The binder covers a largely helical face of a SiaC family regulatory phosphoprotein domain-containing protein from Flavobacteriales, where a hydrophobic patch is bordered by polar and charged side chains. The 63-residue minibinder lays its second and third helices across this surface. All structures and binding effects here are predictions, not measurements, and may be mistaken.

Target sequence: MSTLERNKTKNTPEIKASLTGNKGVIEIVGNSFPENAKSFYADLVDWLKSNEETLKEVEFNSDFHYMASSSLICFLDVLRTAIQIAGDENCTLNWKYEEDDDDILKVGQNFSKILSLKINLIPY

Starting binder: GKSAKEEYEEALNQFLRENPEDGRLLKELFEKFYAETPEGEKDELARLFRDFILPLIPIARRQ

Predicted starting complex, target first:
């Protein structure tokens, strides 16, 4: 399937993933504390894998307002999966954060230490 | 001396006593990264997880 859409809920972010040509764009907005983070983020892992023969480039646009620790861990697995499919030089993470939200900023900063994809830290 | 992997695993085990569900998820994630990382880079991976990922877990749980 070339698109994945999940509506925002009280506990889970909105997700829009789409494929245009060979480029995947994944947008995530909102709070992330699902009851089962592994199950929730498996949808993104599965979407990436189902398009692995087409995906040459992946762009993430994330605006997490809150992240439970289990979501942080499972989102790292999503990023790992994209890197395996498209190569780290063809993946970008645009990490949006409110400029007074030191916790979300710290997560993005530390992801940039361990992941080899391009990470842009974008205050708003 | 202790390997970087052993140092990471000791830190993780201390965390697991306080949060077994997140600890299990993180253990599974690390094993995926570790298996996929070239041998000469595995020690650096373990140090990066110890220094940059483990400290995030208490921060993400501060509510």
């Amino acid at each position: 399937m070339s698109t994945l859409e999940r509506n925002k809920t009280k506990n889970t972010p909105e997700i829009k993933a789409s494929l245009t040509g060979n480029k995947g764009v994944i947008e995530i907005v909102g709070n992330s504390f699902p009851e089962n983070a592994k199950s929730f983020y498996a949808d993104l892992v599965d979407w990436l894998k189902s398009n692995e023969e087409t995906l040459k480039e992946v762009e993430f646009n994330s605006d997490f307002h809150y992240m439970a620790s289990s979501s942080l861990i499972c989102f790292l697995d999503v990023l790992r999966t994209a890197i395996q499919i498209a190569g780290d030089e063809n993946c970008t993470l645009n990490w949006k954060y409110e400029e007074d939200d030191d916790d979300i900023l710290k997560v993005g900063q530390n992801f940039s230490k361990i992941l080899s994809l391009k990470i842009n830290l974008i205050p708003y | 001396g202790k390997s970087a992997k052993e140092e990471y695993e000791e830190a993780l085990n201390q965390f697991l006593r306080e949060n077994p569900e997140d600890g299990r998820l993180l253990k599974e994630l690390f094993e995926k990264f570790y298996a996929e990382t070239p041998e000469g880079e595995k020690d650096e991976l373990a140090r990066l997880f110890r220094d940059f990922i483990l400290p995030l877990i208490p921060i993400a749980r501060r509510q």

Each round makes one swap in the parent, the best binder so far, and is judged against it.

## Round 1: R61A

Problem: What follows from R61A in the binder's third helix?

Solution: The ranking is about the same, and the parent stays. R61 only grazes the target's S69, and alanine makes no lasting contact, so the arginine seems to contribute little.

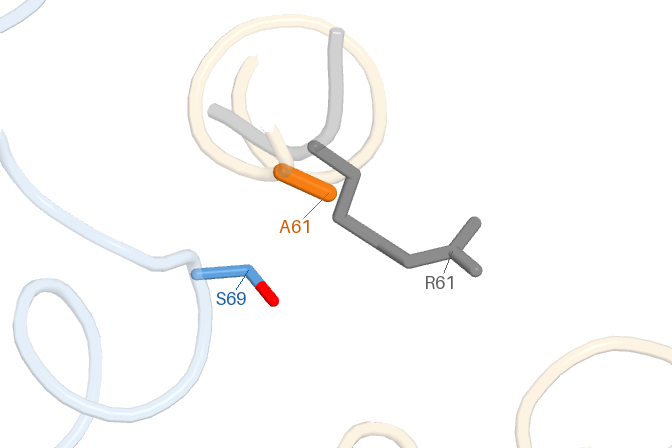
R61A near the target's S69, with the old side chain gray, the new one orange and target residues blue. Here and below, any dashes link polar atoms that lie close in one sampled model; the discussion ignores those that don't recur across predictions.

## Round 2: D22I

Problem: How does D22I, in the second helix, fare?

Solution: It ranks higher and becomes the parent. Aspartate hydrogen-bonds to the target's S69, whereas isoleucine rests against both S69 and S70. The binder's L25 also reaches the target's C74, though a few contacts elsewhere lapse. Covering these small serines with a nonpolar side chain may be worth more than the hydrogen bond.

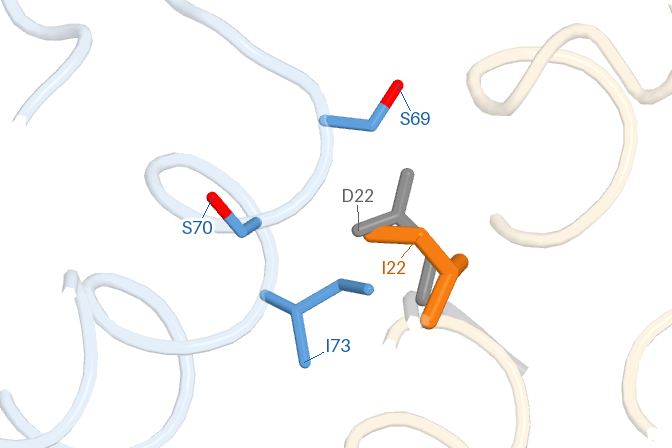
D22I with the target's S69, S70 and I73.

## Round 3: F52Y

Problem: What does F52Y do in the third helix?

Solution: It scores level with the parent and is not kept. Either ring lies against the target's N110 and K113, with a backbone hydrogen bond to N110. These polar neighbors probably leave room for the added hydroxyl.

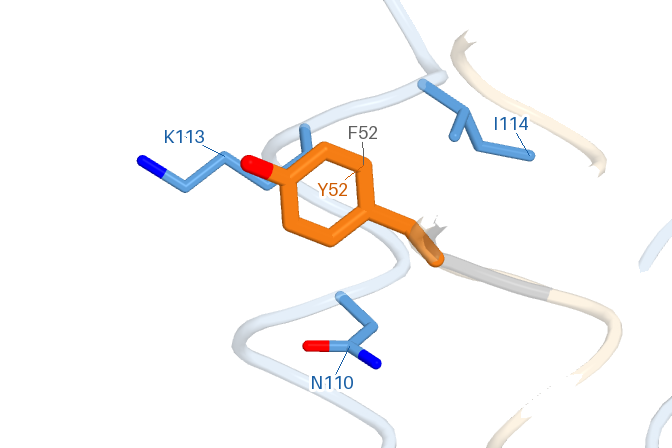
F52Y with the target's N110, K113 and I114.

## Round 4: Y34D

Problem: How does the second helix respond to Y34D?

Solution: The variant ranks far lower. Neither residue has a steady hold on the target, and the loss of the binder's L25 contact with target C74 hardly explains the drop. Tyrosine may support the binder's own fold, and aspartate is a poor helix former.

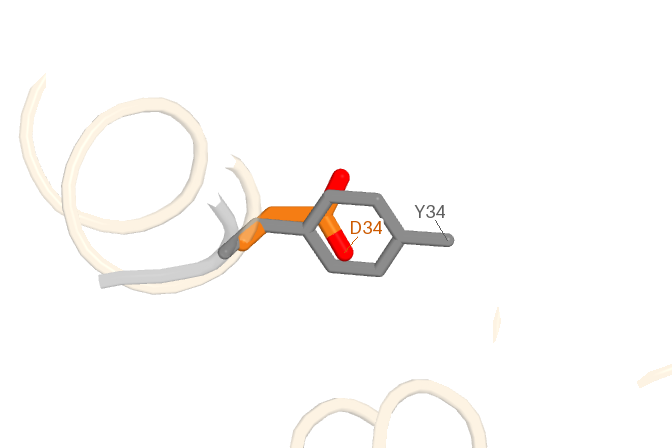
Y34D, with no target residue near enough to draw.

## Round 5: I57S

Problem: Where does I57S, in the third helix, rank?

Solution: Far below the parent. I57 fits against the target's S69, L72 and I73, while the serine variant cannot be placed reliably. A small polar side chain likely leaves this mostly hydrophobic spot unfilled.

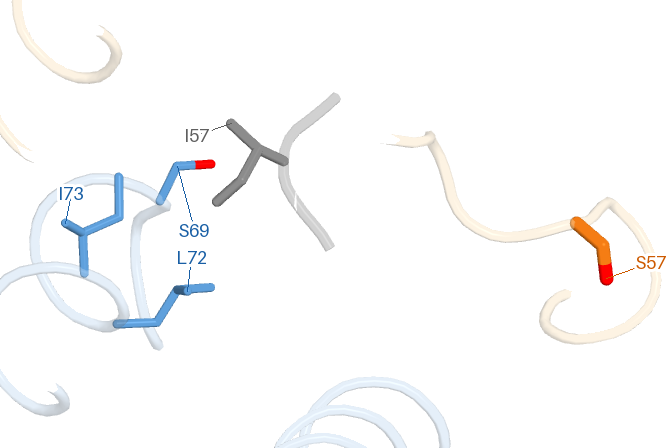
I57S laid onto the parent's pose, with the target's S69, L72 and I73.

## Round 6: I53T

Problem: What is the effect of I53T, one turn earlier?

Solution: Predicted binding is much weaker. I53 touches the target's L76 and I114, and with threonine the pose becomes uncertain. Threonine retains the branching but is smaller and carries a hydroxyl, which presumably suits these greasy neighbors poorly.

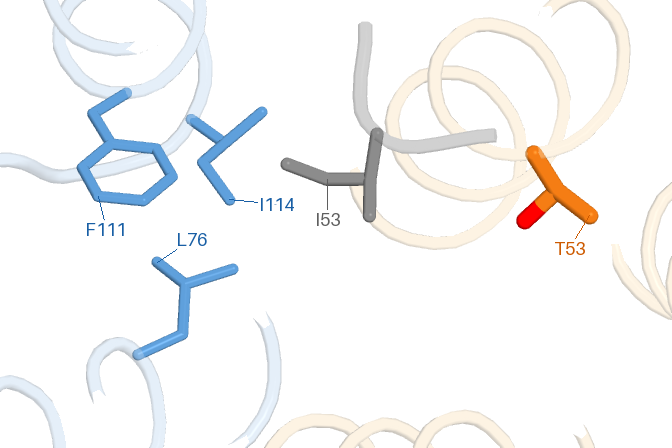
I53T laid onto the parent's pose, with the target's L76, F111 and I114.

## Round 7: L26A

Problem: What comes of L26A in the second helix?

Solution: It scores below the parent. Leucine leans on the target's I73, which alanine scarcely reaches, and the binder's I22 loses touch with target S70. The position appears to need more nonpolar bulk than a methyl group.

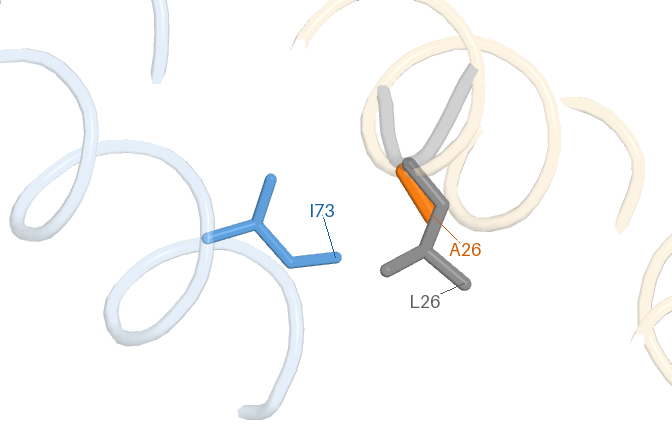
L26A with the target's I73.

## Round 8: L26I

Problem: And L26I at the same position?

Solution: The ranking holds steady, so the parent keeps leucine. Isoleucine preserves the contact with the target's I73. Together with the alanine result, this suggests that size matters here more than exact branching.

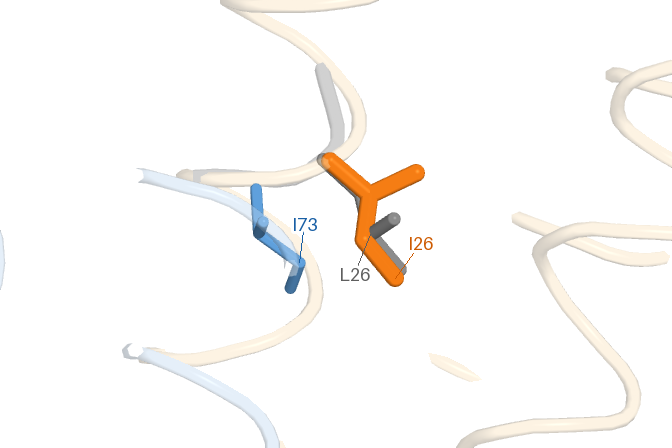
L26I with the target's I73.

## Round 9: I22P

Problem: How does I22P compare with the parent?

Solution: It ranks much lower. Proline still meets the target's S69 but gives up S70, and the binder's L25 leaves target C74 as contacts shift farther along the helix. Though nonpolar, proline probably lacks isoleucine's reach, and its ring may constrain the backbone awkwardly.

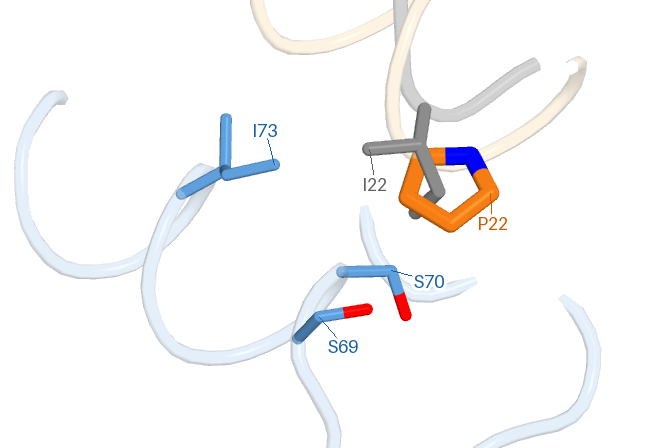
I22P with the target's S69, S70 and I73.

## Round 10: P55T

Problem: What happens with P55T in the third helix?

Solution: Predicted binding is stronger, and this variant is the new parent. Proline has no stable target contact, but threonine nestles against the target's K106 and V107 and hydrogen-bonds to N110. The pose shifts too: the binder's F33 gains the target's L76 and I114, while the binder's F52 loses its backbone bond to N110. Both the new contacts and a helix freed of proline could contribute.

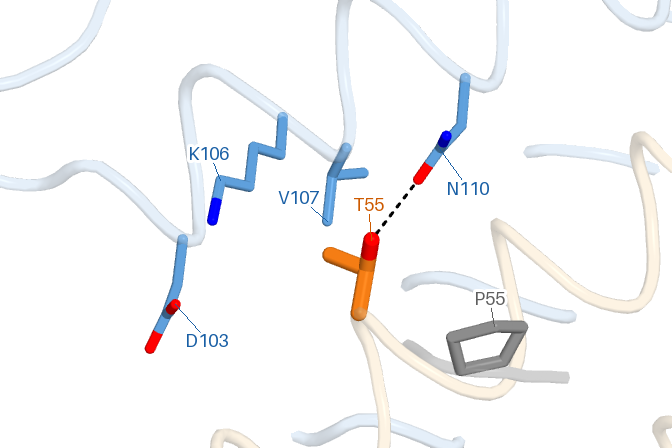
P55T with the target's D103, K106, V107 and N110.

## Round 11: F52Y

Problem: What does F52Y do in the present parent?

Solution: This time it scores far below. Since the shift, F52 sits among the target's I73, L76, F111 and I114 as well as N110, and the tyrosine variant has no dependable pose. A hydroxyl tolerated at the polar rim in round 3 is probably costly to bury here. The same swap can fare differently once its surroundings move.

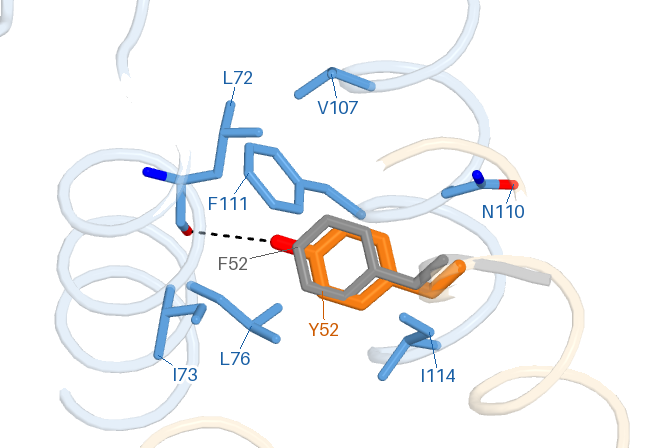
F52Y with the target's L72, I73, L76, V107, N110, F111 and I114.

## Round 12: E36S

Problem: Where does E36S, in the second helix, leave the design?

Solution: It ranks far lower. E36 forms a salt bridge with the target's R80 and a hydrogen bond to Q84. Serine, short and uncharged, is unlikely to replace either, and the modelled placement becomes unreliable.

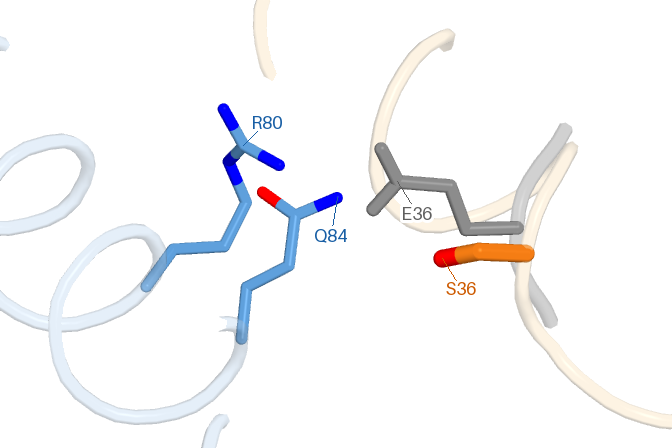
E36S with the target's R80 and Q84.

## Round 13: L56Y

Problem: How does the third helix take L56Y?

Solution: Predicted binding is far weaker. Leucine tucks against the target's S69, L72 and I73, whereas tyrosine meets N110 instead. The binder's F49 and F52 also lose the target's L76 and I73, respectively. The ring seems too large for leucine's niche.

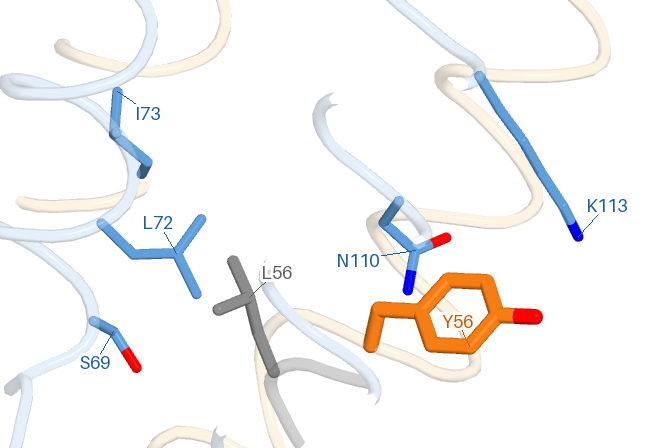
L56Y with the target's S69, L72, I73, N110 and K113.

## Round 14: L48V

Problem: What results from L48V in the third helix?

Solution: It scores about even, and the parent stands. Like leucine, valine contacts the target's K113 and I114, so a shorter side chain apparently suffices.

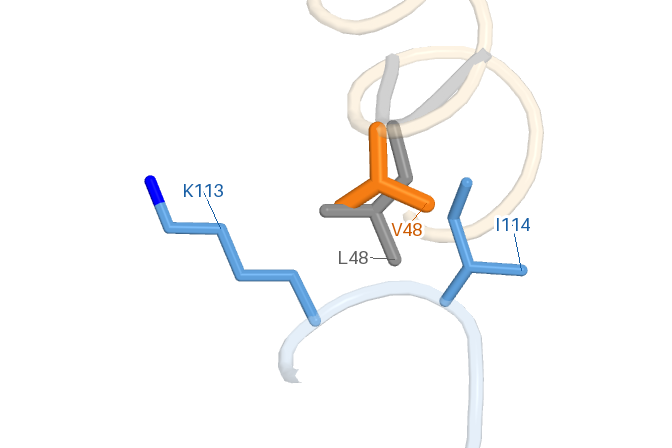
L48V with the target's K113 and I114.

## Round 15: L48N

Problem: What about L48N?

Solution: The ranking again changes little, and leucine remains. Asparagine keeps the contacts with the target's K113 and I114 and adds a hydrogen bond to the K113 backbone, while some packing elsewhere is lost. Tolerance of both swaps suggests a partly exposed edge position.

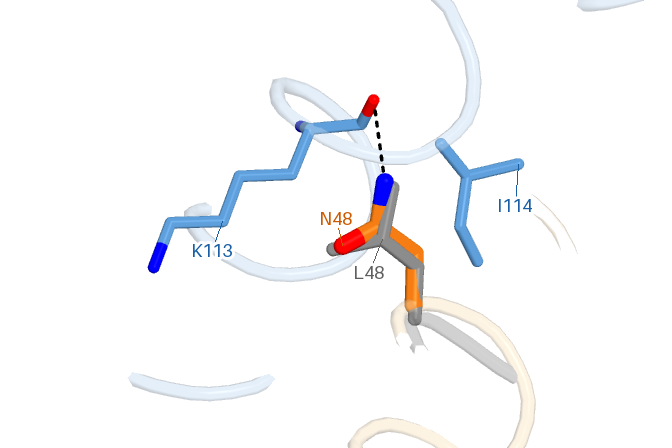
L48N with the target's K113 and I114.

## Round 16: Q63N

Problem: How does Q63N, at the binder's C terminus, fare?

Solution: Predicted binding is essentially unchanged, and the swap is not kept. Glutamine touches the target's A68 and hydrogen-bonds to the backbone of M67 and S69. The shorter asparagine loses only the M67 bond, which seems dispensable.

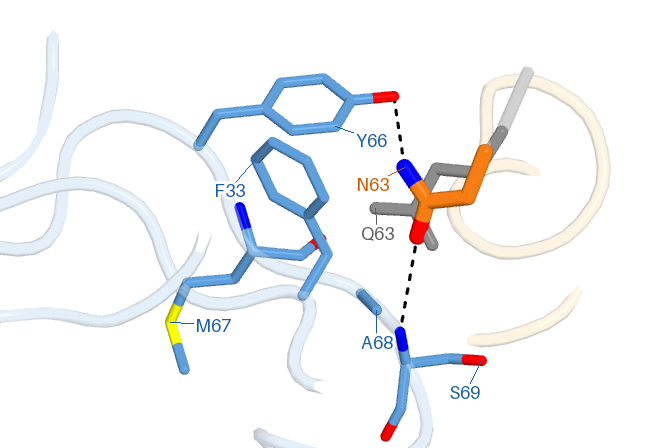
Q63N with the target's F33, Y66, M67, A68 and S69.

## Round 17: E36R

Problem: What is the outcome of E36R?

Solution: It scores well below the parent, by a wide margin, and no trustworthy pose emerges. Arginine would put a positive charge beside the target's R80, where glutamate forms its salt bridge. Since serine also fares badly, the negative charge itself probably matters.

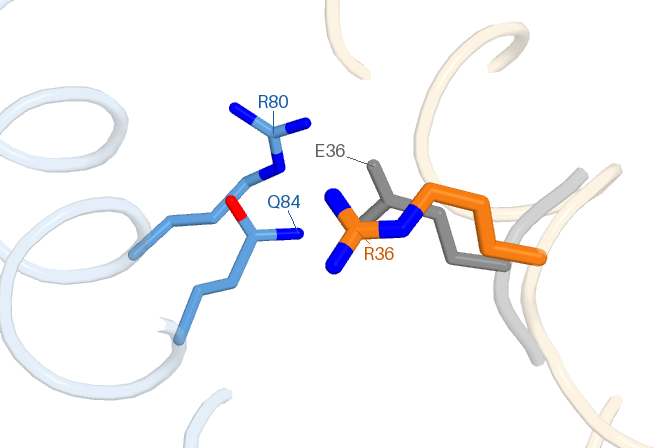
E36R laid onto the parent's pose, with the target's R80 and Q84.

## Round 18: K32F

Problem: What does K32F change in the second helix?

Solution: The design ranks much lower. K32 pairs with the target's D77 and lies along R80 despite their like charges. With phenylalanine the pose is in doubt, suggesting that the salt bridge outweighs any repulsion and that a rigid ring is no substitute.

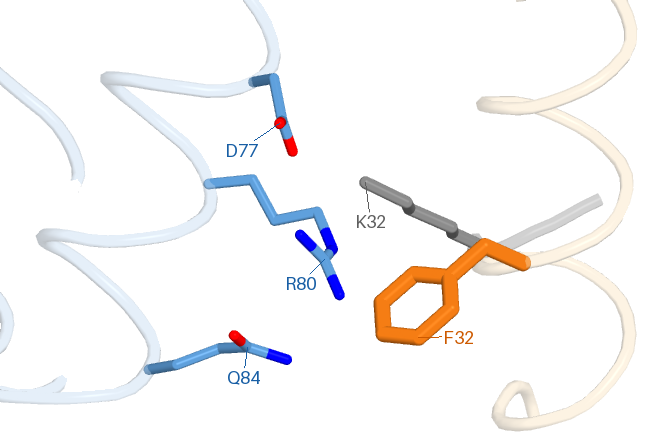
K32F laid onto the parent's pose, with the target's D77, R80 and Q84.

## Round 19: I59V

Problem: How does I59V, late in the third helix, compare?

Solution: Predicted binding is much weaker. I59 reaches the target's L72 and D103, and the valine variant cannot be positioned with confidence. Valine may fall short of them, though the contacts do not fully explain so large an effect from one missing carbon.

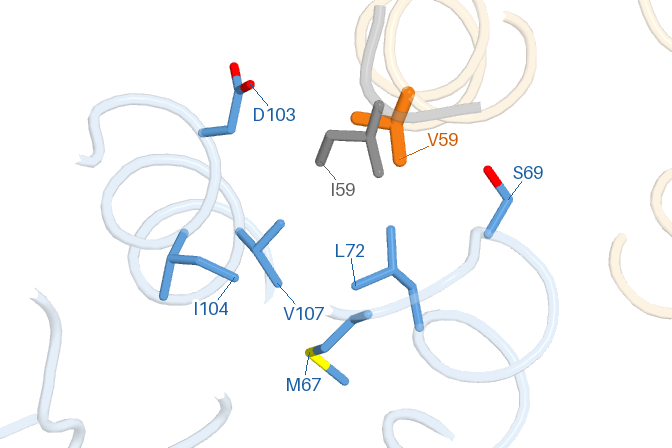
I59V with the target's M67, S69, L72, D103, I104 and V107.

## What the target favors

The best design carries D22I and P55T. It ranks higher than the start, and its interface is predicted with confidence.

Final binder: GKSAKEEYEEALNQFLRENPEIGRLLKELFEKFYAETPEGEKDELARLFRDFILTLIPIARRQ

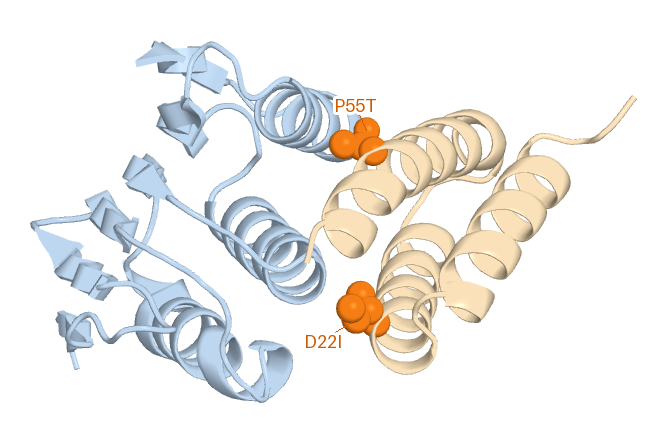
The final complex, with the target pale blue, the binder pale orange and the changed side chains as orange spheres.

The predictions favor a well-fitted hydrophobic center over the target's L72, I73, L76, F111 and I114. On the binder, that means leucine or isoleucine at 26, phenylalanine at 52, leucine at 56 and isoleucine at 59, joined by L29, F33 and F49, which were not varied. Isoleucines at 53 and 57 matter in the earlier pose, where they were tested.

Around this center, the models prefer binder I22 over the target's S69 and S70, and binder T55 beside the target's K106, V107 and N110. They also favor complementary charges, with the binder's K32 facing D77 and its E36 facing R80. Binder positions 48, 61 and 63 accept the swaps tried, without gain.

The predictions argue against shrinking the central side chains, burying a hydroxyl at 52, putting a large ring at 56, using proline at 22 or 55, and removing either of those salt bridges. They also favor Y34 over aspartate, a reminder that a residue can matter without a steady contact with the target.